The target is a bacterial 4-hydroxybenzoyl-CoA thioesterase.

Target sequence: MKEGHKMTPHLHKVQYYETDQMQIVHHSNYIRWFEEARTHLLDEMGFGYHEMEAAGILIPVLSVQADYKSMVRFGESVQIEISVGVFTGVKMTLHYSVVDAESGEVRAVGESAHAFLDKENYRPLSLKRRHKELYALFLNLKQQSDNEEKGAL

Starting nanobody, numbered sequentially along the chain: QVQLQESGGGLVQAGGSLRLSCAASGSNFRFLLMGWYRQAPGKQRELVAAITQLGEEVYANSVKGRFTISRDNAANTVYLQMNSLKPEDTAVYYCNVFALSAGLRLGKYWGQGTQVTVSS

Backbone model:
């Protein structure tokens, strides 16, 4: 079993409505799959959107990008793997890998950038001050990802 | 499953010290963030301290400078050294651990709690 920077894999079976007339997944759907993976991670952390709202914290997406390696087609299944990239307590990036569920081929990769905002005034906040448990957990997840990168190969 | 074995609570006079420990075990788990929460009667449970795999520490403001968290990664054990105890520190203290399963699922686990009572 591989451990480290890849956690909370999300299995997605491609739906007909996600594809064009050639049964190829439209590129926009990968962004939706990234969101699904992110939401799942937050839920497993115990800090889903409801929990964050109760804590007065918003986590907006500032940017998202995808790099498409090979086509995914109707009827195929992929796993979306997620890891923490940059984390400072005031901003964060998440990395995504879309992996064919049968062959293990990387079909796409992506990245999203996030800030942490105060729900009441929409100003940036520091997780280290406002939510020490969430800060420490993201920091540990980043440490896990960094360790896996150094130990690869 | 993850199992947490807590120890070290009890009764102590103000100004005294206690040391809590919590050993985590479980087949095919990788233990990540470990720490302690506390809950006094009629109050919400609050974070006391947490420590990452690489030893980065966070503390609640109310305990900073008095409490020290540490961990032994070989034993998957987290410790809380509580010095200069105050009556306000009286609470049930809970070990809290995040762990990654063999299926790469992240889980949050709680100990049964240990009572700490600080008399004036």
């Amino acid at each position: 079993m591989k451990e480290g920077h890849k956690m909370t894999p999300h299995l997605h079976k491609v739906q007909y409505y996600e594809t064009d007339q050639m049964q190829i997944v439209h590129h926009s759907n990968y962004i939706r799959w990234f969101e699904e993976a992110r939401t799942h991670l937050l839920d497993e952390m115990g800090f889903g959107y409801h929990e964050m709202e109760a804590a007065g914290i918003l986590i907006p997406v500032l940017s998202v990008q995808a790099d498409y390696k090979s086509m995914v087609r109707f009827g195929e299944s992929v796993q979306i793997e997620i890891s923490v990239g940059v984390f400072t307590g005031v901003k964060m990036t998440l990395h995504y890998s879309v992996v064919d569920a049968e062959s293990g081929e990387v079909r796409a990769v992506g990245e999203s950038a996030h800030a942490f905002l105060d729900k009441e005034n929409y100003r940036p906040l520091s997780l280290k001050r406002r939510h020490k448990e969430l800060y420490a957990l993201f920091l540990n997840l980043k440490q896990q990802s960094d360790n896996e990168e150094k130990g690869a190969l | 499953q993850v199992q947490l074995q807590e120890s070290g609570g009890g009764l102590v006079q103000a100004g005294g010290s206690l040391r809590l420990s919590c050993a985590a075990s479980g087949s095919n788990f990788r233990f990540l963030l470990m720490g302690w929460y506390r809950q006094a009667p009629g109050k919400q449970r609050e974070l006391v301290a947490a420590i990452t795999q690489l030893g980065e520490e966070v503390y609640a403001n109310s305990v900073k400078g008095r409490f020290t968290i540490s961990r032994d990664n070989a034993a998957n054990t987290v410790y809380l050294q509580m010095n200069s105890l105050k009556p306000e520190d009286t609470a049930v203290y809970y070990c809290n651990v995040f762990a990654l399963s063999a299926g790469l699922r992240l889980g949050k686990y709680w100990g049964q709690g240990t009572q700490v009572t600080v008399s004036s």

Every structure and binding outcome here comes from computation, and nothing has been measured.

## Candidate 1

What happens when the nanobody's Thr52 changes to Ala and its Leu106 to Met?

The candidate is predicted to bind far worse. In the starting design, Thr52 in CDR2 rests against the target's Leu139, Asn140 and Gln143 and hydrogen-bonds to Gln143, while Leu106 in CDR3 lies against the target's Glu44 and Met45. Alanine lacks threonine's hydroxyl, and methionine is more flexible than leucine. No reliable pose emerges, and either change could be responsible.

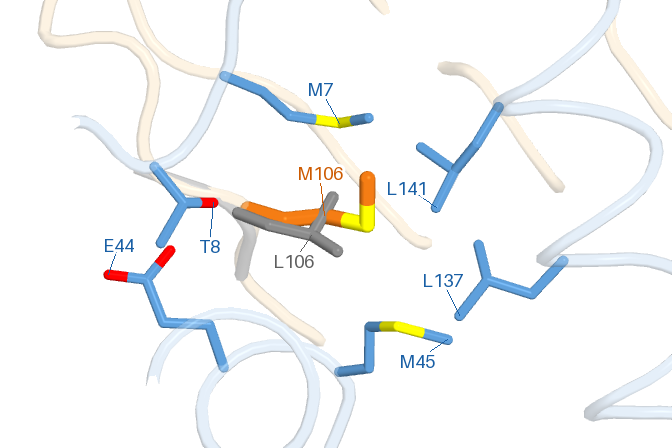
Leu106 to Met is overlaid on the earlier pose near the target's Glu44 and Met45, with the old side chain gray, the new one orange and target residues blue. Throughout, dashed lines are the polar contacts of just the one model drawn; the text follows the consensus of the predictions, so the two can differ.

## Candidate 2

How does the starting design respond to Val58 to Ala, in CDR2?

This change is expected to hurt greatly. Valine sits against the target's Tyr135 and Ala136, and with alanine the binder finds no dependable placement. The smaller side chain probably leaves this nonpolar patch poorly covered.

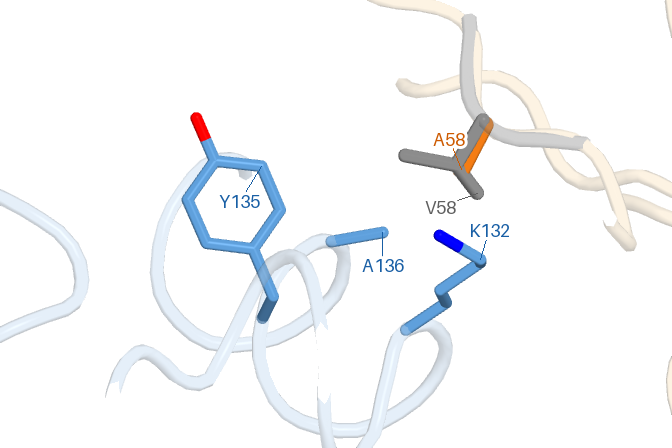
Val58 to Ala is overlaid on the earlier pose beside the target's Lys132, Tyr135 and Ala136.

## Candidate 3

What about Val58 to Glu?

It is expected to reduce affinity sharply, again with an uncertain pose. Glutamate would bring a charge to the surface formed by the target's Tyr135 and Ala136. Both results at this position suggest a need for valine's compact nonpolar bulk.

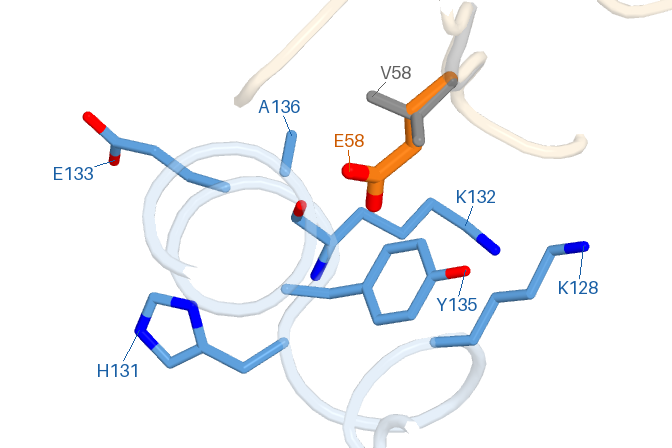
Val58 to Glu is overlaid on the earlier pose near the target's Lys132, Glu133, Tyr135 and Ala136.

## Candidate 4

How do Gln53 to Tyr and Phe98 to His fare together?

The pair is predicted to be very harmful. Gln53 in CDR2 hydrogen-bonds to the target's Asn140 and Gln144, and Phe98 in CDR3 leans on the target's Met45 and Leu137. Tyrosine may be unable to replace the amide's bonds, and histidine offers less nonpolar surface. With no trustworthy pose, their effects cannot be separated.

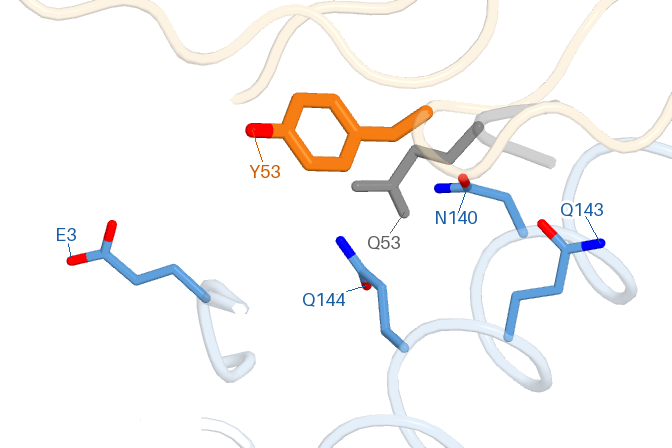
Gln53 to Tyr is shown with the target's Asn140, Gln143 and Gln144.

## Candidate 5

What does Phe98 to Trp do on its own?

The candidate is predicted to bind worse. Tryptophan keeps phenylalanine's contacts with the target's Met45 and Leu137. Elsewhere, the binder's Arg30 reaches the target's His5, but the backbone of its Leu54 loses a hydrogen bond to the target's Gln143. The larger ring may nudge the binder without finding a new partner.

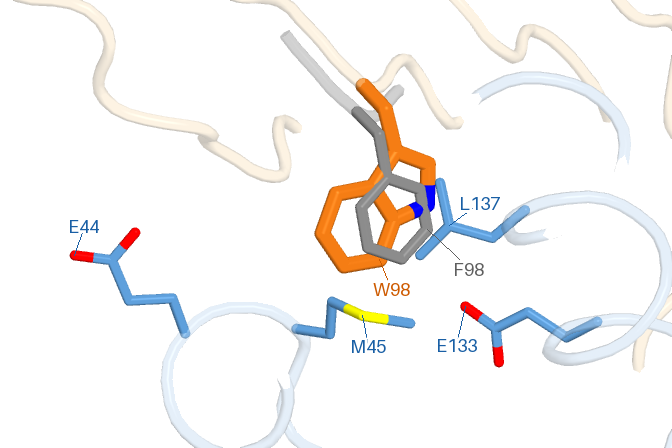
Phe98 to Trp appears among the target's Glu44, Met45, Glu133 and Leu137.

## Candidate 6

Does Leu104 to Gln, in CDR3, make a difference?

It is predicted to be harmless but no real help, so the starting design remains the working design. Leucine touches the target's Pro9 and forms a backbone hydrogen bond with Thr8, whereas glutamine only grazes the target's Glu148. The binder's Arg30 also leaves the target's Gln144. These lost contacts apparently contribute little.

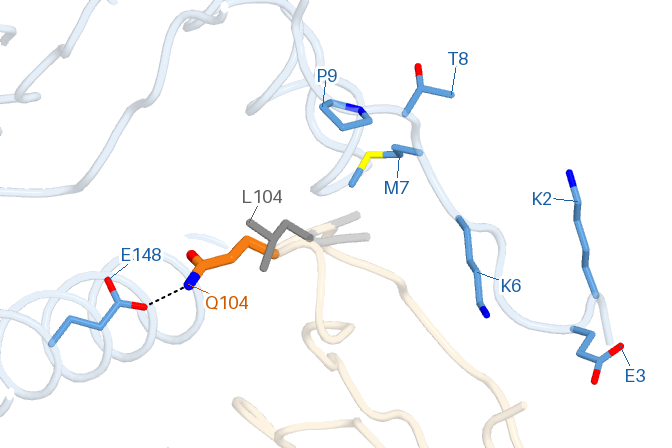
Leu104 to Gln is drawn with the target's Thr8, Pro9 and Glu148.

## Candidate 7

What follows from Leu33 to Ile combined with Leu54 to Asp?

Predicted binding is much worse. Leu33 in CDR1 nestles against the target's Ala136 and Leu137, and its backbone bonds to Asn140. Leu54 in CDR2 lies against the target's Gln143. Isoleucine branches closer to the backbone and aspartate adds a charge, but the pose is too uncertain to show which matters.

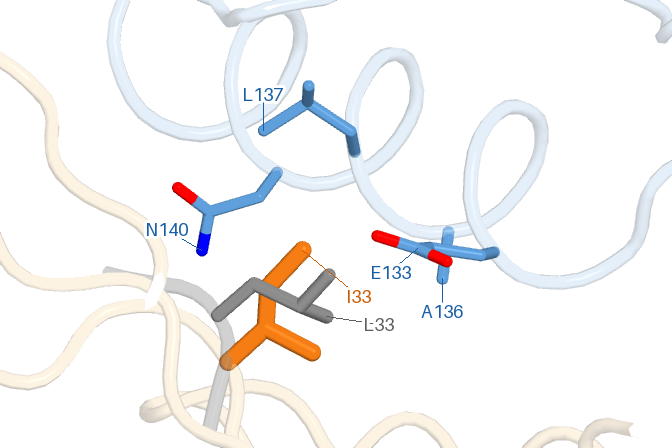
Leu33 to Ile is shown beside the target's Glu133, Ala136, Leu137 and Asn140.

## Candidate 8

How does Phe98 to Tyr turn out?

This change is expected to enhance affinity, and the candidate becomes the working design. The ring gives up the target's Met45 but stays against Leu137 and gains a hydrogen bond to Glu133. Tyrosine seems to suit a spot where nonpolar surface borders an acid, adding a hydroxyl without tryptophan's bulk.

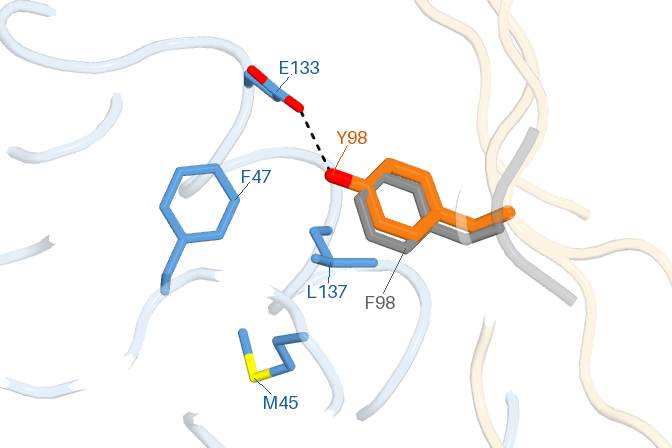
Phe98 to Tyr is drawn with the target's Met45, Phe47, Glu133 and Leu137.

## Candidate 9

With Tyr98 in place, what is the effect of Leu106 to Asn?

The change is expected to hurt badly. Asparagine still touches the target's Glu44 and hydrogen-bonds to Glu44, Thr8 and the backbone of Lys6, but it loses leucine's contact with Met45. The pose shifts, bringing CDR1 to the target's His5 while breaking a bond from the binder's Gln53 to Asn140 and the one from its Tyr98 to Glu133. The new polar contacts seem a poor trade for nonpolar packing and the original alignment.

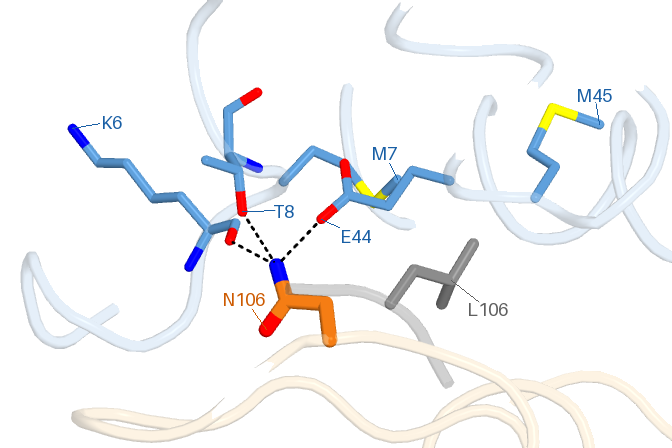
Leu106 to Asn sits among the target's Lys6, Thr8, Glu44 and Met45.

## Candidate 10

What comes of pairing Leu54 to Asn with Leu104 to Arg?

The candidate is predicted to bind better and takes over as the working design, keeping Tyr98. Asn54 preserves the packing and backbone bond to the target's Gln143. Arg104 trades a backbone bond with the target's Thr8 for contacts along His5, Lys6 and Met7, a hydrogen bond to the His5 backbone and a salt bridge with Glu148. The binder's Arg30 leaves the target's Gln144. Arginine's reach and charge offer a plausible explanation, though neither change is tested alone.

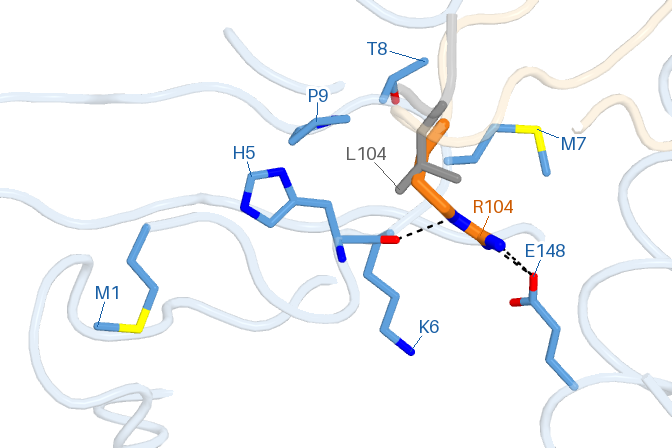
Leu104 to Arg is shown with the target's His5, Lys6, Met7, Thr8 and Glu148.

## Candidate 11

How does the working design take Leu33 to Pro plus Asn54 to Glu?

Together they are expected to reduce affinity greatly. Proline still touches the target's Leu137 and Asn140, but loses Ala136 and the backbone bond to Asn140, perhaps because it has no amide hydrogen to donate. Glu54 keeps the contacts with the target's Gln143 and adds a bond to Asn147. The binder's Gln53 loses its bond to Gln144, and its Val58 slips off Ala136. The losses hint at proline, but glutamate cannot be cleared.

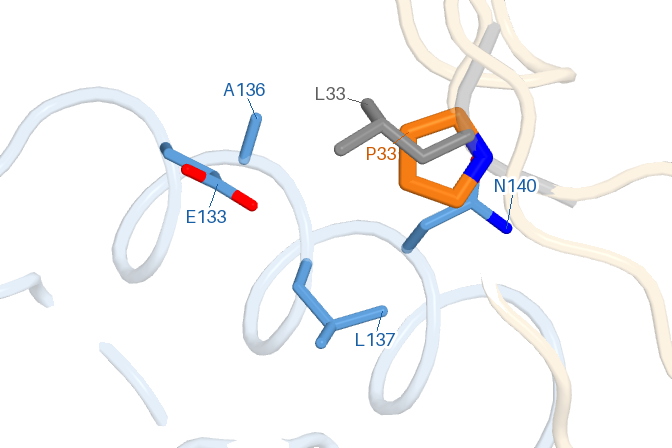
Leu33 to Pro appears beside the target's Glu133, Ala136, Leu137 and Asn140.

## Candidate 12

What results from Leu32 to Glu alongside Leu106 to Lys?

The candidate is predicted to bind much worse. Glu32 in CDR1 touches the target's Gln144 as leucine does, but Lys106 abandons the target's Glu44 and Met45 and finds no lasting partner. The binder's Gln53 also loses hydrogen bonds to Asn140 and Gln144, and its Arg104 leaves Lys6. Either change may contribute, and the opposite charges of lysine and Glu44 yield no salt bridge.

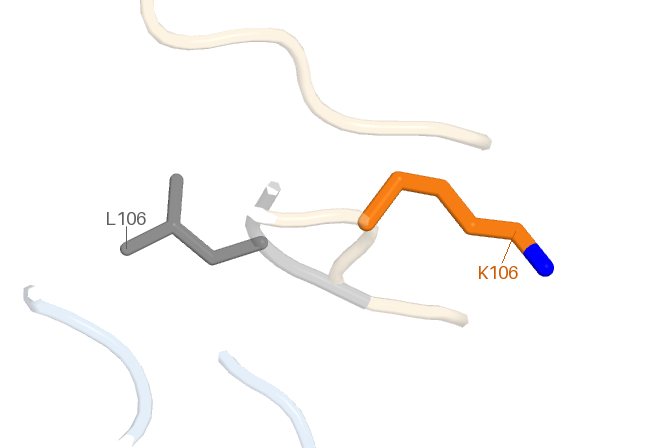
Leu106 to Lys is shown with the earlier binder overlaid on the new pose and no target residue near enough to draw.

## Candidate 13

Does Gly103 to Arg, in CDR3, alter the prediction?

Expected affinity stays about the same, and the change is not kept. Neither residue makes steady contact with the target, which may be why the extra bulk is tolerated. A salt bridge appears between the binder's Arg30 and the target's Glu148 without evident benefit.

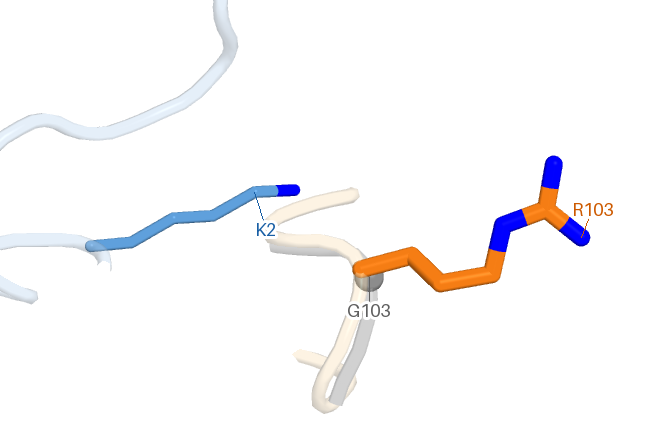
Gly103 to Arg is drawn with the target's Lys2.

## Candidate 14

And Ala102 to Ser, one position earlier?

This is predicted to be neutral, leaving the working design unchanged. Neither side chain engages the target consistently. The binder's Arg30, Asn54 and Arg104 gain polar contacts with the target's Glu148, Asn147 and Glu81, respectively, and it is unclear why these bring no gain.

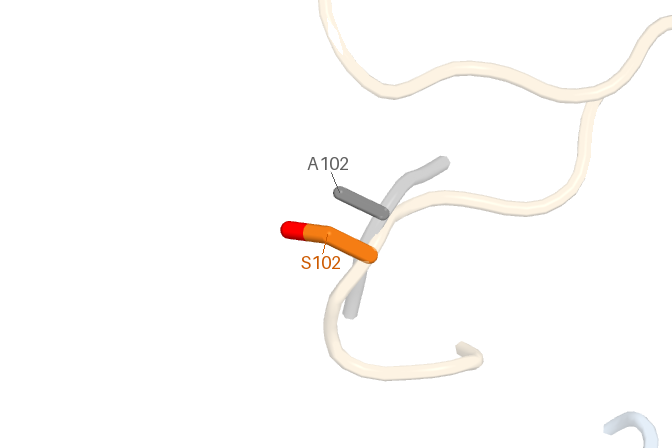
Ala102 to Ser is shown with no target residue close enough to include.

## Candidate 15

What is the outcome of Asn54 to Gln with Tyr98 to Met?

The combination is predicted to be strongly harmful. Gln54 still touches the target's Gln143 and gains a bond to Asn147, but loses the backbone bond to Gln143. Met98 stays against the target's Leu137 but lacks the hydroxyl that reaches Glu133. The binder's Gln53 also loosens from Asn140, and its Leu106 from Glu44. Both changed positions lose a hydrogen bond, so neither can be singled out.

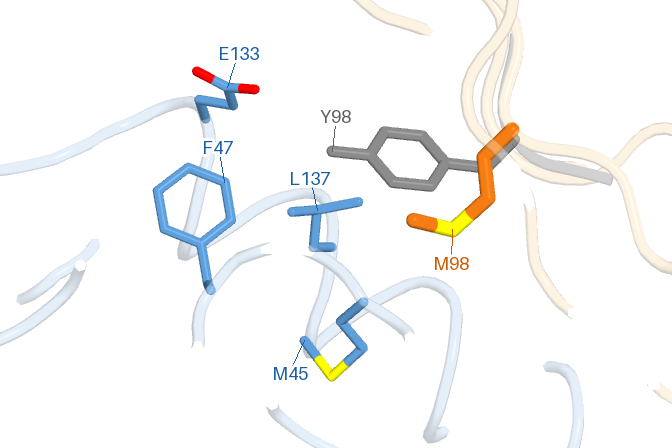
Tyr98 to Met is drawn among the target's Met45, Phe47, Glu133 and Leu137.

## What the predictions favor

The best design is candidate 10, carrying Leu54 to Asn, Phe98 to Tyr and Leu104 to Arg. It has a confidently modelled interface and is predicted to bind better than the start.

Final sequence: QVQLQESGGGLVQAGGSLRLSCAASGSNFRFLLMGWYRQAPGKQRELVAAITQNGEEVYANSVKGRFTISRDNAANTVYLQMNSLKPEDTAVYYCNVYALSAGRRLGKYWGQGTQVTVSS

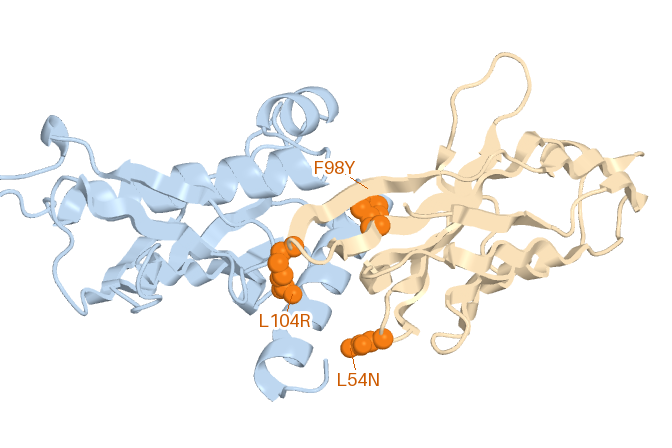
The final complex has the target in pale blue, the binder in pale orange and side chains that differ from the start as orange spheres.

The predictions favor close nonpolar packing, with the binder's Val58 on the target's Tyr135 and Ala136, Leu33 on Ala136 and Leu137, and Leu106 on Glu44 and Met45. Single changes support Val58 and Leu106, while the evidence for Leu33 comes from pairs.

Around this packing, they favor well-placed polar groups. The binder's Tyr98 covers the target's Leu137 and joins its own Tyr37 and Lys108 in engaging Glu133. The binder's Thr52, Gln53 and Asn54 hydrogen-bond along the target's Asn140, Gln143 and Gln144. A long, positive side chain at binder position 104 appears to suit the target's N-terminal loop and Glu148, although its benefit is not isolated.

The predictions argue against shrinking or charging binder position 58, tryptophan at 98 and asparagine at 106, and more tentatively against proline at 33. The changes tried at 102 and 103 matter little, and extra hydrogen bonds do not appear to compensate for disturbing the central contacts.